How does an antibody grip a surface where opposite charges sit among greasy side chains? On this bacterial DUF4286 domain-containing protein, a loop bearing lysine and aspartate runs into a helix that mixes glutamate and lysine with methionine and leucine. A binder has to cover the nonpolar parts without burying a charge unpartnered.

The target: MYIYNVTVNIEKSVHDEWLAWMKETHIPDVMSTGMFVSNRILHVMVEEEAGITYSIQYEVKDMETLKLYHEMYAPKLQAEHTEKFKDKFVAFRTILRVEHNHKPE

The starting antibody Fv: VH: QVQLVQSGAEVKKPGASVKVSCKASGYTSTIDILHWVRQAPGQGLEWMGWIVPNLGKTNYAQKVQGRVTMTADTSTSTAYMDLRSLRSDDTAVYYCARYDSEDDTMVWGQGTTVTVSS VL: DIVMTQTPLSLSVTPGQPASISCKSSQSLLYGLAGDMLYWYLQKPGQPPQLLIYEADERASGVPDRFSGSGSGTDFTLKISRVEAEDVGIYYCMQDLQLPRTFGQGTKVEIK

Predicted structure:
């Protein structure tokens, strides 16, 4: 199990519009590809001089599925985000491998 | 755990077709990339292609492009590989394989021997 | 296509001794910062291949710790710290950076 993590810093001037669009349109579009098991979007609780930082996490079962997403869907979906919020955000992408998942019984 | 059970051995003449089945049992995820790999007698492994059953997407190795069709019936958890215009150099063991993220391993079917002889 | 080259093609080992297999790819197998898309398989006689190592250095479930993978980019190594009788078979490296998936020629490991 892996997590495709997108860290976004979004300008305050468009934050409310961006967050609503993420929840209502972009994340549903990403999930509709069928490539991801689940999603969560997280407000990163830090002091910042500019913008507001979020972590958007998508669970994916294996690396080959994530590679398929990047080949088939990612260019279009990333372009939609970039076109709508051009010059108002920065993004950083990481891939996390789940090494342990502990649940209380 | 996922298990992959393939159809039995086939003997064919040149020019015929073969359809190999691969049935999955056990837990399956929302996305299932299924690979087909073959191995000629005394030779190494050769990737033939993959299918994503839930999306109906396929990708075929150039060497078999135009002669292979990969399909799936999601209601029975069964995938199929149809190889047409068989030649003697298609004699091989044919495997299906998929990744199992719960066990961090590839699960392989037992293999299907296809013999093409005149 | 990415060409995968294994050396040696055959290896005869005294039980309990180490073994080392080299795999070289015709181009880097790094997938961004996520690691190397390099995999090691063992095919025991009469069996389908079984995954030993994924992403160059991660052991698959149930694989003994005497197996280890190392390397990055284009040069990779599988090591068996102490070869046992059950380790006999043909070892393959495979890349999954891009399609078609391609395998090395195989390395046959035998007991001396």
């Amino acid at each position: 199990m892996y997590i495709y993590n997108v860290t976004v810093n979004i300008e305050k001037s468009v934050h409310d519009e961006w967050l609503a669009w993420m929840k209502e349109t972009h994340i549903p579009d990403v999930m509709s590809t069928g490539m991801f098991v689940s999603n969560r979007i997280l407000h990163v609780m830090v002091e910042e001089e500019a913008g507001i930082t979020y972590s958007i996490q998508y669970e994916v079962k294996d690396m080959e599925t994530l590679k398929l997403y990047h080949e088939m869907y990612a260019p279009k979906l990333q372009a939609e985000h970039t076109e709508k919020f051009k010059d108002k955000f920065v993004a950083f992408r990481t891939i996390l491998r789940v090494e342990h998942n502990h649940k209380p019984e | 755990q996922v298990q992959l059970v393939q159809s039995g051995a086939e003997v064919k003449k040149p020019g015929a077709s073969v359809k190999v089945s691969c049935k999955a049992s056990g837990y399956t995820s929302t996305i299932d990339i299924l690979h087909w790999v073959r191995q000629a007698p005394g030779q190494g492994l050769e990737w033939m292609g993959w299918i994503v059953p839930n999306l109906g997407k396929t990708n075929y190795a150039q060497k078999v492009q135009g002669r292979v069709t990969m399909t799936a019936d999601t209601s029975t958890s069964t995938a199929y590989m149809d190889l047409r215009s068989l030649r003697s150099d298609d004699t091989a063991v044919y495997y299906c394989a998929r990744y199992d993220s719960e066990d961090d391993t590839m699960v392989w079917g037992q293999g299907t021997t296809v013999t093409v002889s005149s | 296509d990415i060409v995968m080259t294994q050396t040696p093609l055959s290896l005869s080992v005294t039980p309990g001794q180490p073994a080392s297999i080299s795999c070289k790819s015709s181009q880097s197998l790094l997938y961004g910062l996520a690691g190397d898309m390099l995999y090691w398989y063992l095919q025991k006689p009469g069996q389908p291949p079984q995954l030993l190592i994924y992403e160059a250095d991660e052991r698959a479930s149930g694989v003994p710790d005497r197996f280890s993978g190392s390397g990055s980019g284009t040069d990779f190594t599988l090591k068996i710290s102490r070869v046992e009788a059950e380790d006999v078979g043909i070892y393959y490296c495979m890349q999954d950076l891009q399609l078609p998936r391609t395998f090395g020629q195989g390395t046959k490991v035998e007991i001396k």

All structures and binding effects here are predicted, and none is measured. Numbering is sequential along each chain. Binder residues are marked heavy or light, and the rest belong to the target.

Applied to the starting design, heavy Leu55Pro strongly disfavors predicted binding. This CDR-H2 leucine only grazes Thr33, Met35 and Tyr73, yet with proline no reliable complex emerges. Proline restricts the backbone, so a distorted loop is a likelier cause than lost contact.

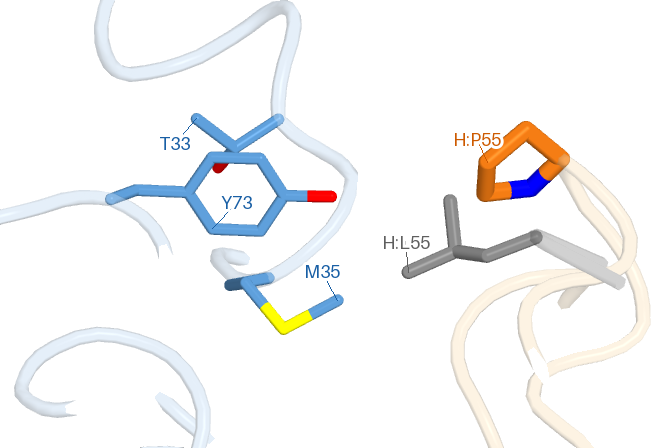
Heavy Leu55Pro near Thr33, Met35 and Tyr73, with the old side chain gray, the new one orange and target residues blue. In every panel, a dashed line is a polar contact in that particular model; the text goes by what most predictions agree on, which may be fewer bonds.

If the binder is given heavy Leu55Asp and light Asp96Glu, it is expected to bind far worse. Its placement becomes uncertain. The first change puts a charge near nonpolar target residues. The second lengthens a CDR-L3 acid that sits close to Glu64 and has a backbone hydrogen bond to Lys67. Either could be responsible.

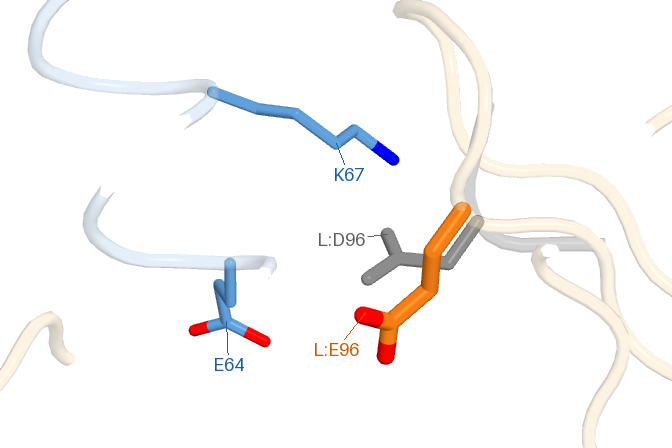
Light Asp96Glu beside Glu64 and Lys67.

After heavy Ser29Tyr, the binder is predicted to bind much as before. In CDR-H1, a hydrogen bond to Lys61 gives way to ring packing against Val37 and Lys61, apparently an even trade. The serine stays.

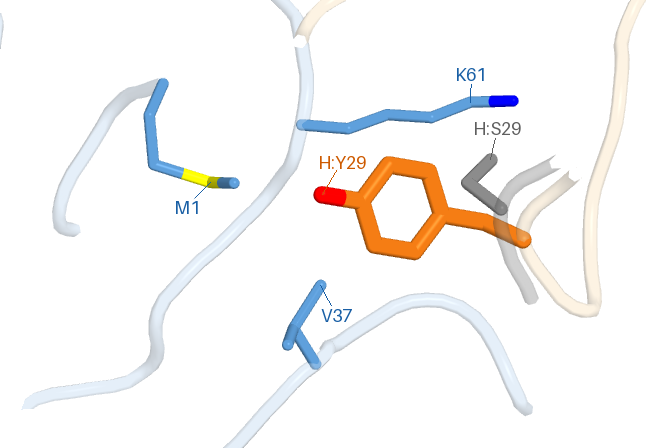
Heavy Ser29Tyr with Met1, Val37 and Lys61.

As for heavy Asp32Gln with heavy Ile33His, the binder ends up with far worse predicted binding. In CDR-H1, the aspartate merely brushes Lys61, while the isoleucine rests against Glu64 and Leu68. A polar ring may suit that spot poorly, but the variant has no dependable pose and the two effects cannot be separated.

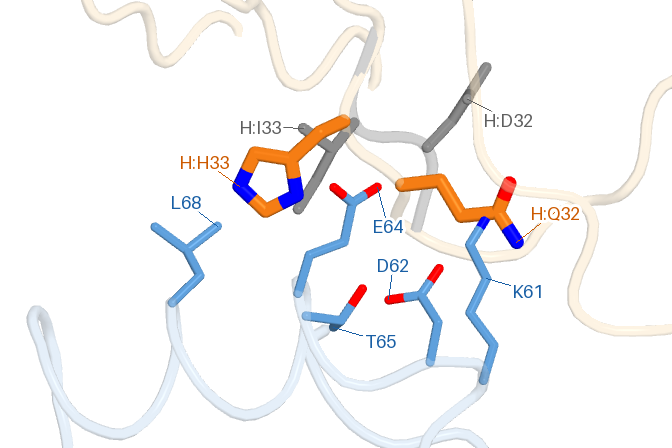
Heavy Asp32Gln and Ile33His, overlaid on the earlier pose, near Lys61, Glu64 and Leu68.

One would expect the variant with heavy Ser101Gln and light Tyr31Asp to bind more weakly than the current lead. The CDR-H3 serine lies against Lys61, and the CDR-L1 tyrosine covers Met63 and Lys67. Crowding by glutamine or loss of the ring could explain it, though the new arrangement is too uncertain to tell.

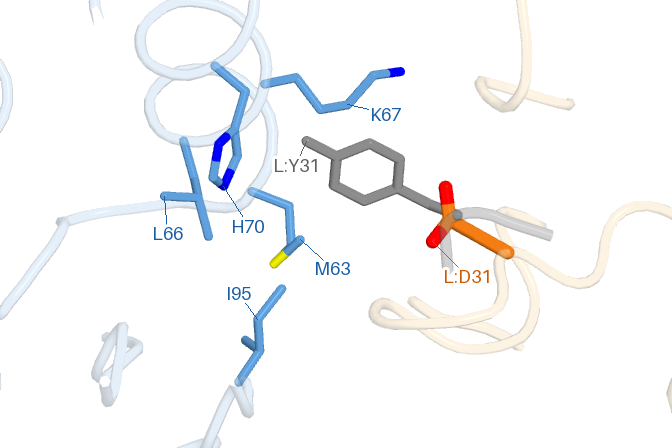
Light Tyr31Asp among Met63, Lys67, His70 and Ile95.

If heavy Lys57Arg is engineered in, the target is expected to find the binder an essentially unchanged partner. Both long, positive side chains lean on Met72 from CDR-H2. The hydrogen bond from heavy Ser29 to Lys61 disappears at no evident cost. The starting design remains the current lead.

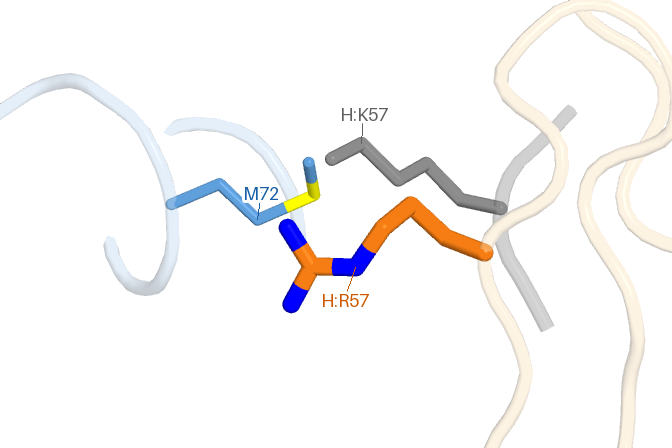
Heavy Lys57Arg beside Met72.

Applied to the current lead, heavy Tyr99Trp with light Gly35Val strongly favors predicted binding. The CDR-H3 tryptophan keeps tyrosine's contact with Asp62 using a broader ring. In CDR-L1, valine reaches Met63, where glycine had no lasting contact. Elsewhere, heavy Arg98 no longer sits near the like-charged Lys61, heavy Ser29 loses its hydrogen bond, and light Ala34 leaves Ile95. More nonpolar burial and less repulsion may explain the gain, but the credit belongs to the pair. Both changes carry forward.

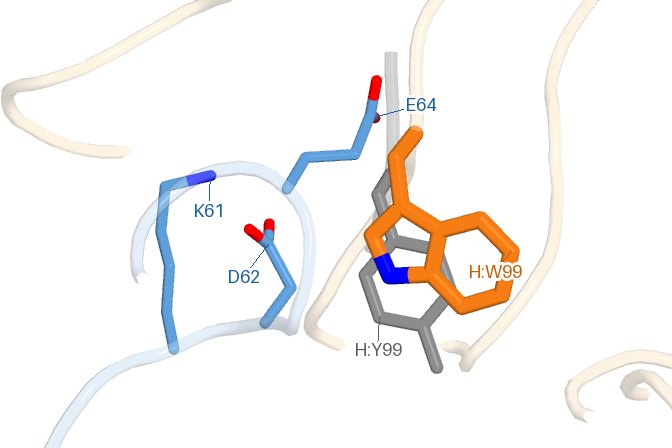
Heavy Tyr99Trp with Lys61, Asp62 and Glu64.

If this new lead is given light Asp96Ile and light Leu97Ile, it is expected to bind far worse. Both original CDR-L3 residues have backbone hydrogen bonds to Lys67, and the aspartate now forms a salt bridge with it too. Isoleucine cannot supply that charge, and its branching may bend the loop. No convincing pose is found.

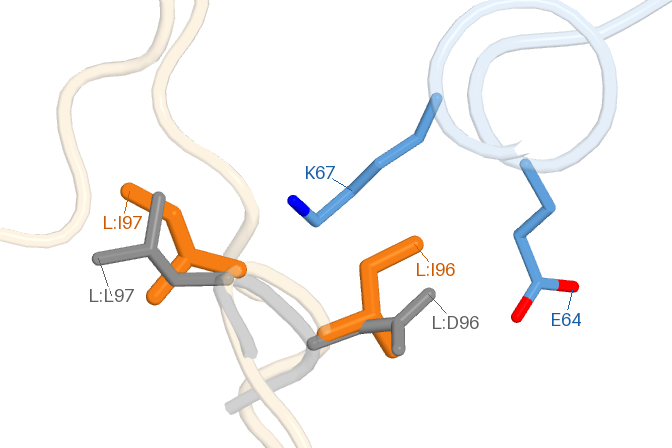
Light Asp96Ile and Leu97Ile near Glu64 and Lys67.

After light Tyr31Gln, the binder is predicted to bind more loosely. In the current lead, the tyrosine spans Met63, Lys67 and Ile95 and hydrogen-bonds to His70. Glutamine only skims Met63 and Lys67. This round isolates the position, and suggests that a flexible amide cannot replace a broad ring with a polar tip.

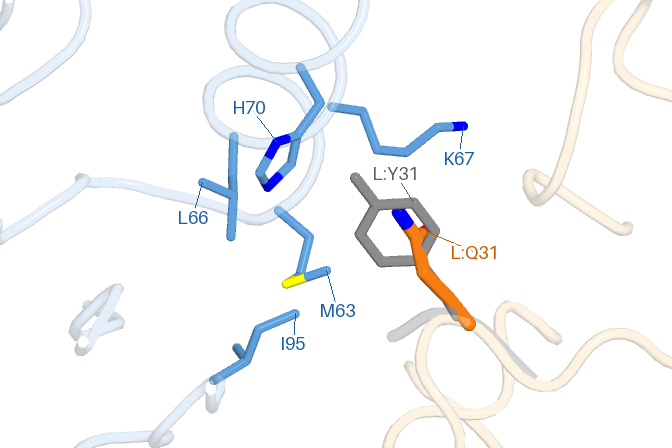
Light Tyr31Gln among Met63, Lys67, His70 and Ile95.

As for light Asp36Tyr with light Arg101Gln, predicted binding ends up worse. Neither residue at light 36 in CDR-L1 holds a steady target contact. In CDR-L3, arginine's salt bridge to Glu64 becomes a hydrogen bond from neutral glutamine, while heavy His35 and light Asp96 settle against that glutamate. The lost charge pairing is the natural suspect, though the tyrosine could act indirectly.

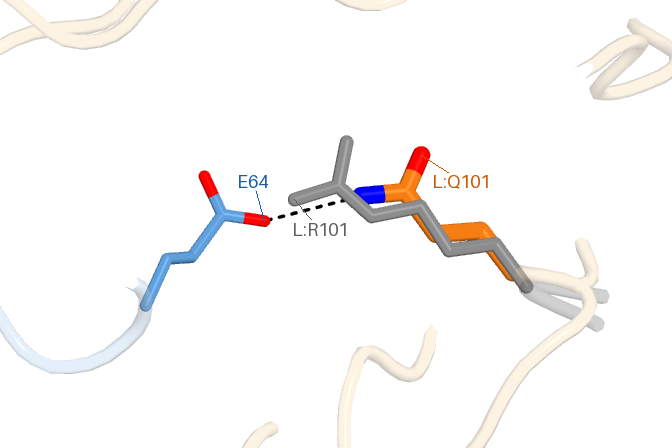
Light Arg101Gln beside Glu64.

One would expect the light Met37Tyr variant to bind far more weakly than the current lead. Like methionine, this CDR-L1 tyrosine touches Met63, and it adds a hydrogen bond to that residue's backbone and packing against Lys67. However, light Tyr31 loses its own contact with Lys67. The bulky newcomer may gain its contacts by displacing a better-placed neighbor.

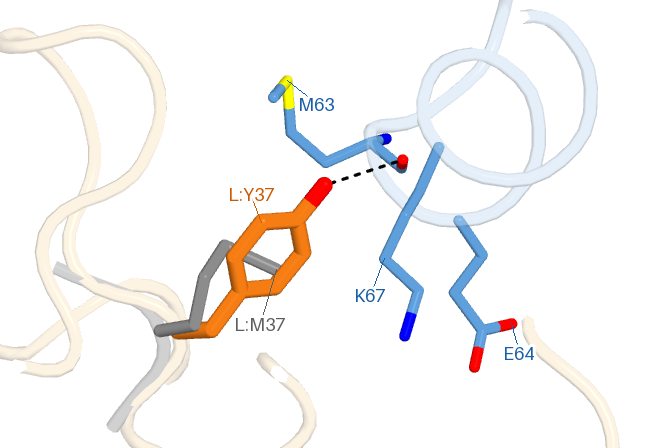
Light Met37Tyr with Met63, Glu64 and Lys67.

If heavy Asp32Asn is engineered in, the target is expected to find the binder much the same partner. Neither acid nor amide engages the target steadily, so this charge seems to matter little. The change is not kept.

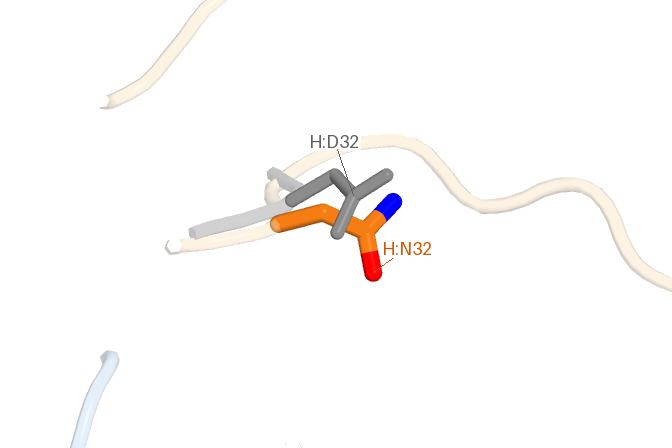
Heavy Asp32Asn, with no target residue close enough to draw.

Applied to the current lead, light Gly32Arg favors predicted binding. Glycine hardly reaches Ile95, whereas arginine lies across both His70 and Ile95, and its CDR-L1 neighbor light Ala34 regains contact with Ile95. No salt bridge appears, so the benefit probably comes from the long side chain's reach. The arginine carries forward.

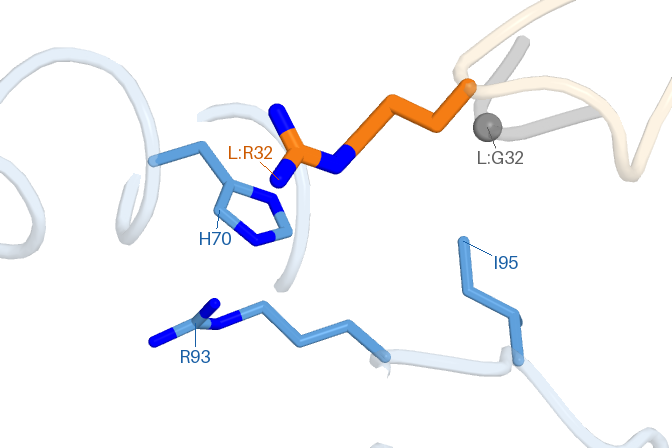
Light Gly32Arg near His70, Arg93 and Ile95.

If the binder is now given light Tyr31His and light Glu55Ser, it is expected to bind far worse. Histidine is shorter than the tyrosine that reaches His70. In CDR-L2, the glutamate packs against and hydrogen-bonds to Tyr2 while forming a salt bridge with Arg97, a job that small, neutral serine is unlikely to do. The complex cannot be placed reliably, and either loss may contribute.

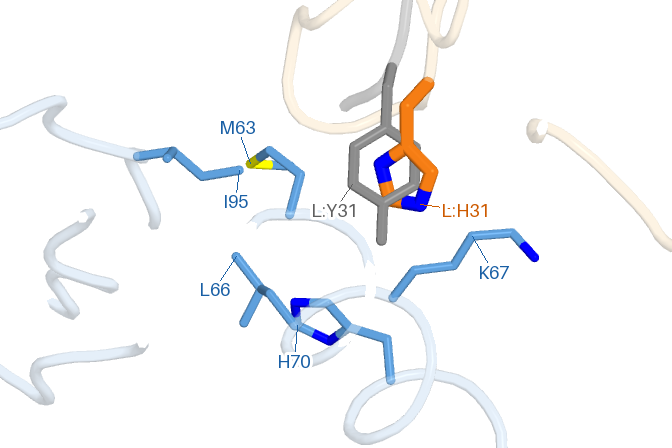
Light Tyr31His among Met63, Lys67, His70 and Ile95.

After light Met37Leu and light Glu58Arg, the binder is predicted to bind more tightly than the current lead. Leucine trades methionine's contact with Met63 for Lys67 and, unlike tyrosine here, lets light Tyr31 keep its hold on that lysine. In CDR-L2, the glutamate pairs with Arg97 but sits near the like-charged Glu99. Arginine reverses this, pairing with Glu99 while still resting against Arg97 despite their shared charge. Light Leu97 loses its backbone hydrogen bond to Lys67. These trades do not reveal which change helps, and both are kept.

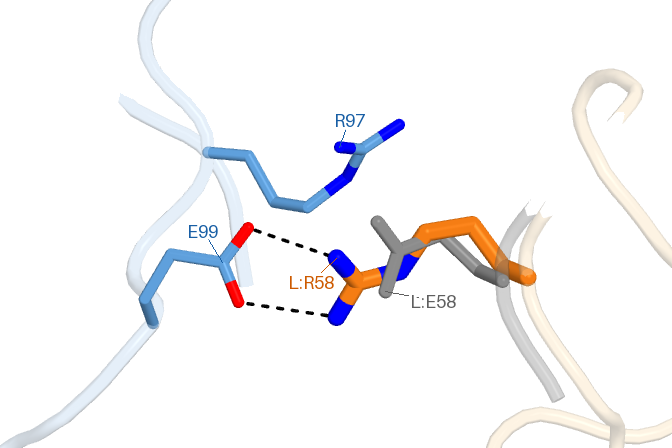
Light Glu58Arg beside Arg97 and Glu99.

The best design combines heavy Tyr99Trp with light Gly32Arg, Gly35Val, Met37Leu and Glu58Arg. It has a confidently modelled interface and is predicted to bind far better than the start.

Its sequence: VH: QVQLVQSGAEVKKPGASVKVSCKASGYTSTIDILHWVRQAPGQGLEWMGWIVPNLGKTNYAQKVQGRVTMTADTSTSTAYMDLRSLRSDDTAVYYCARWDSEDDTMVWGQGTTVTVSS VL: DIVMTQTPLSLSVTPGQPASISCKSSQSLLYRLAVDLLYWYLQKPGQPPQLLIYEADRRASGVPDRFSGSGSGTDFTLKISRVEAEDVGIYYCMQDLQLPRTFGQGTKVEIK

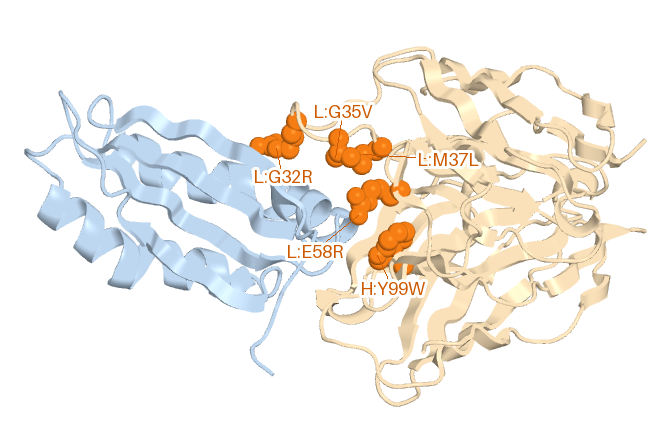
The final complex, with the target pale blue, the binder pale orange and the changed side chains as orange spheres.

The predictions favor a binder whose CDR-L1 covers the patch formed by Met63, Lys67, His70 and Ile95. That means tyrosine at light 31, a long side chain such as arginine at light 32, and a moderately sized nonpolar one at light 37. Tryptophan at heavy 99 and valine at light 35 are favored together, as is arginine at light 58 alongside leucine at light 37.

Around that patch, the favored designs give the target's charges partners: light Arg101 for Glu64, light Asp96 for Lys67 and light Glu55 for Arg97. They also keep heavy Ile33 against Glu64, although the evidence for each of these comes from paired changes. The clearest things to avoid are proline at heavy 55, glutamine in place of the ring at light 31, and a bulky tyrosine at light 37, whose extra contacts come with much weaker predicted binding.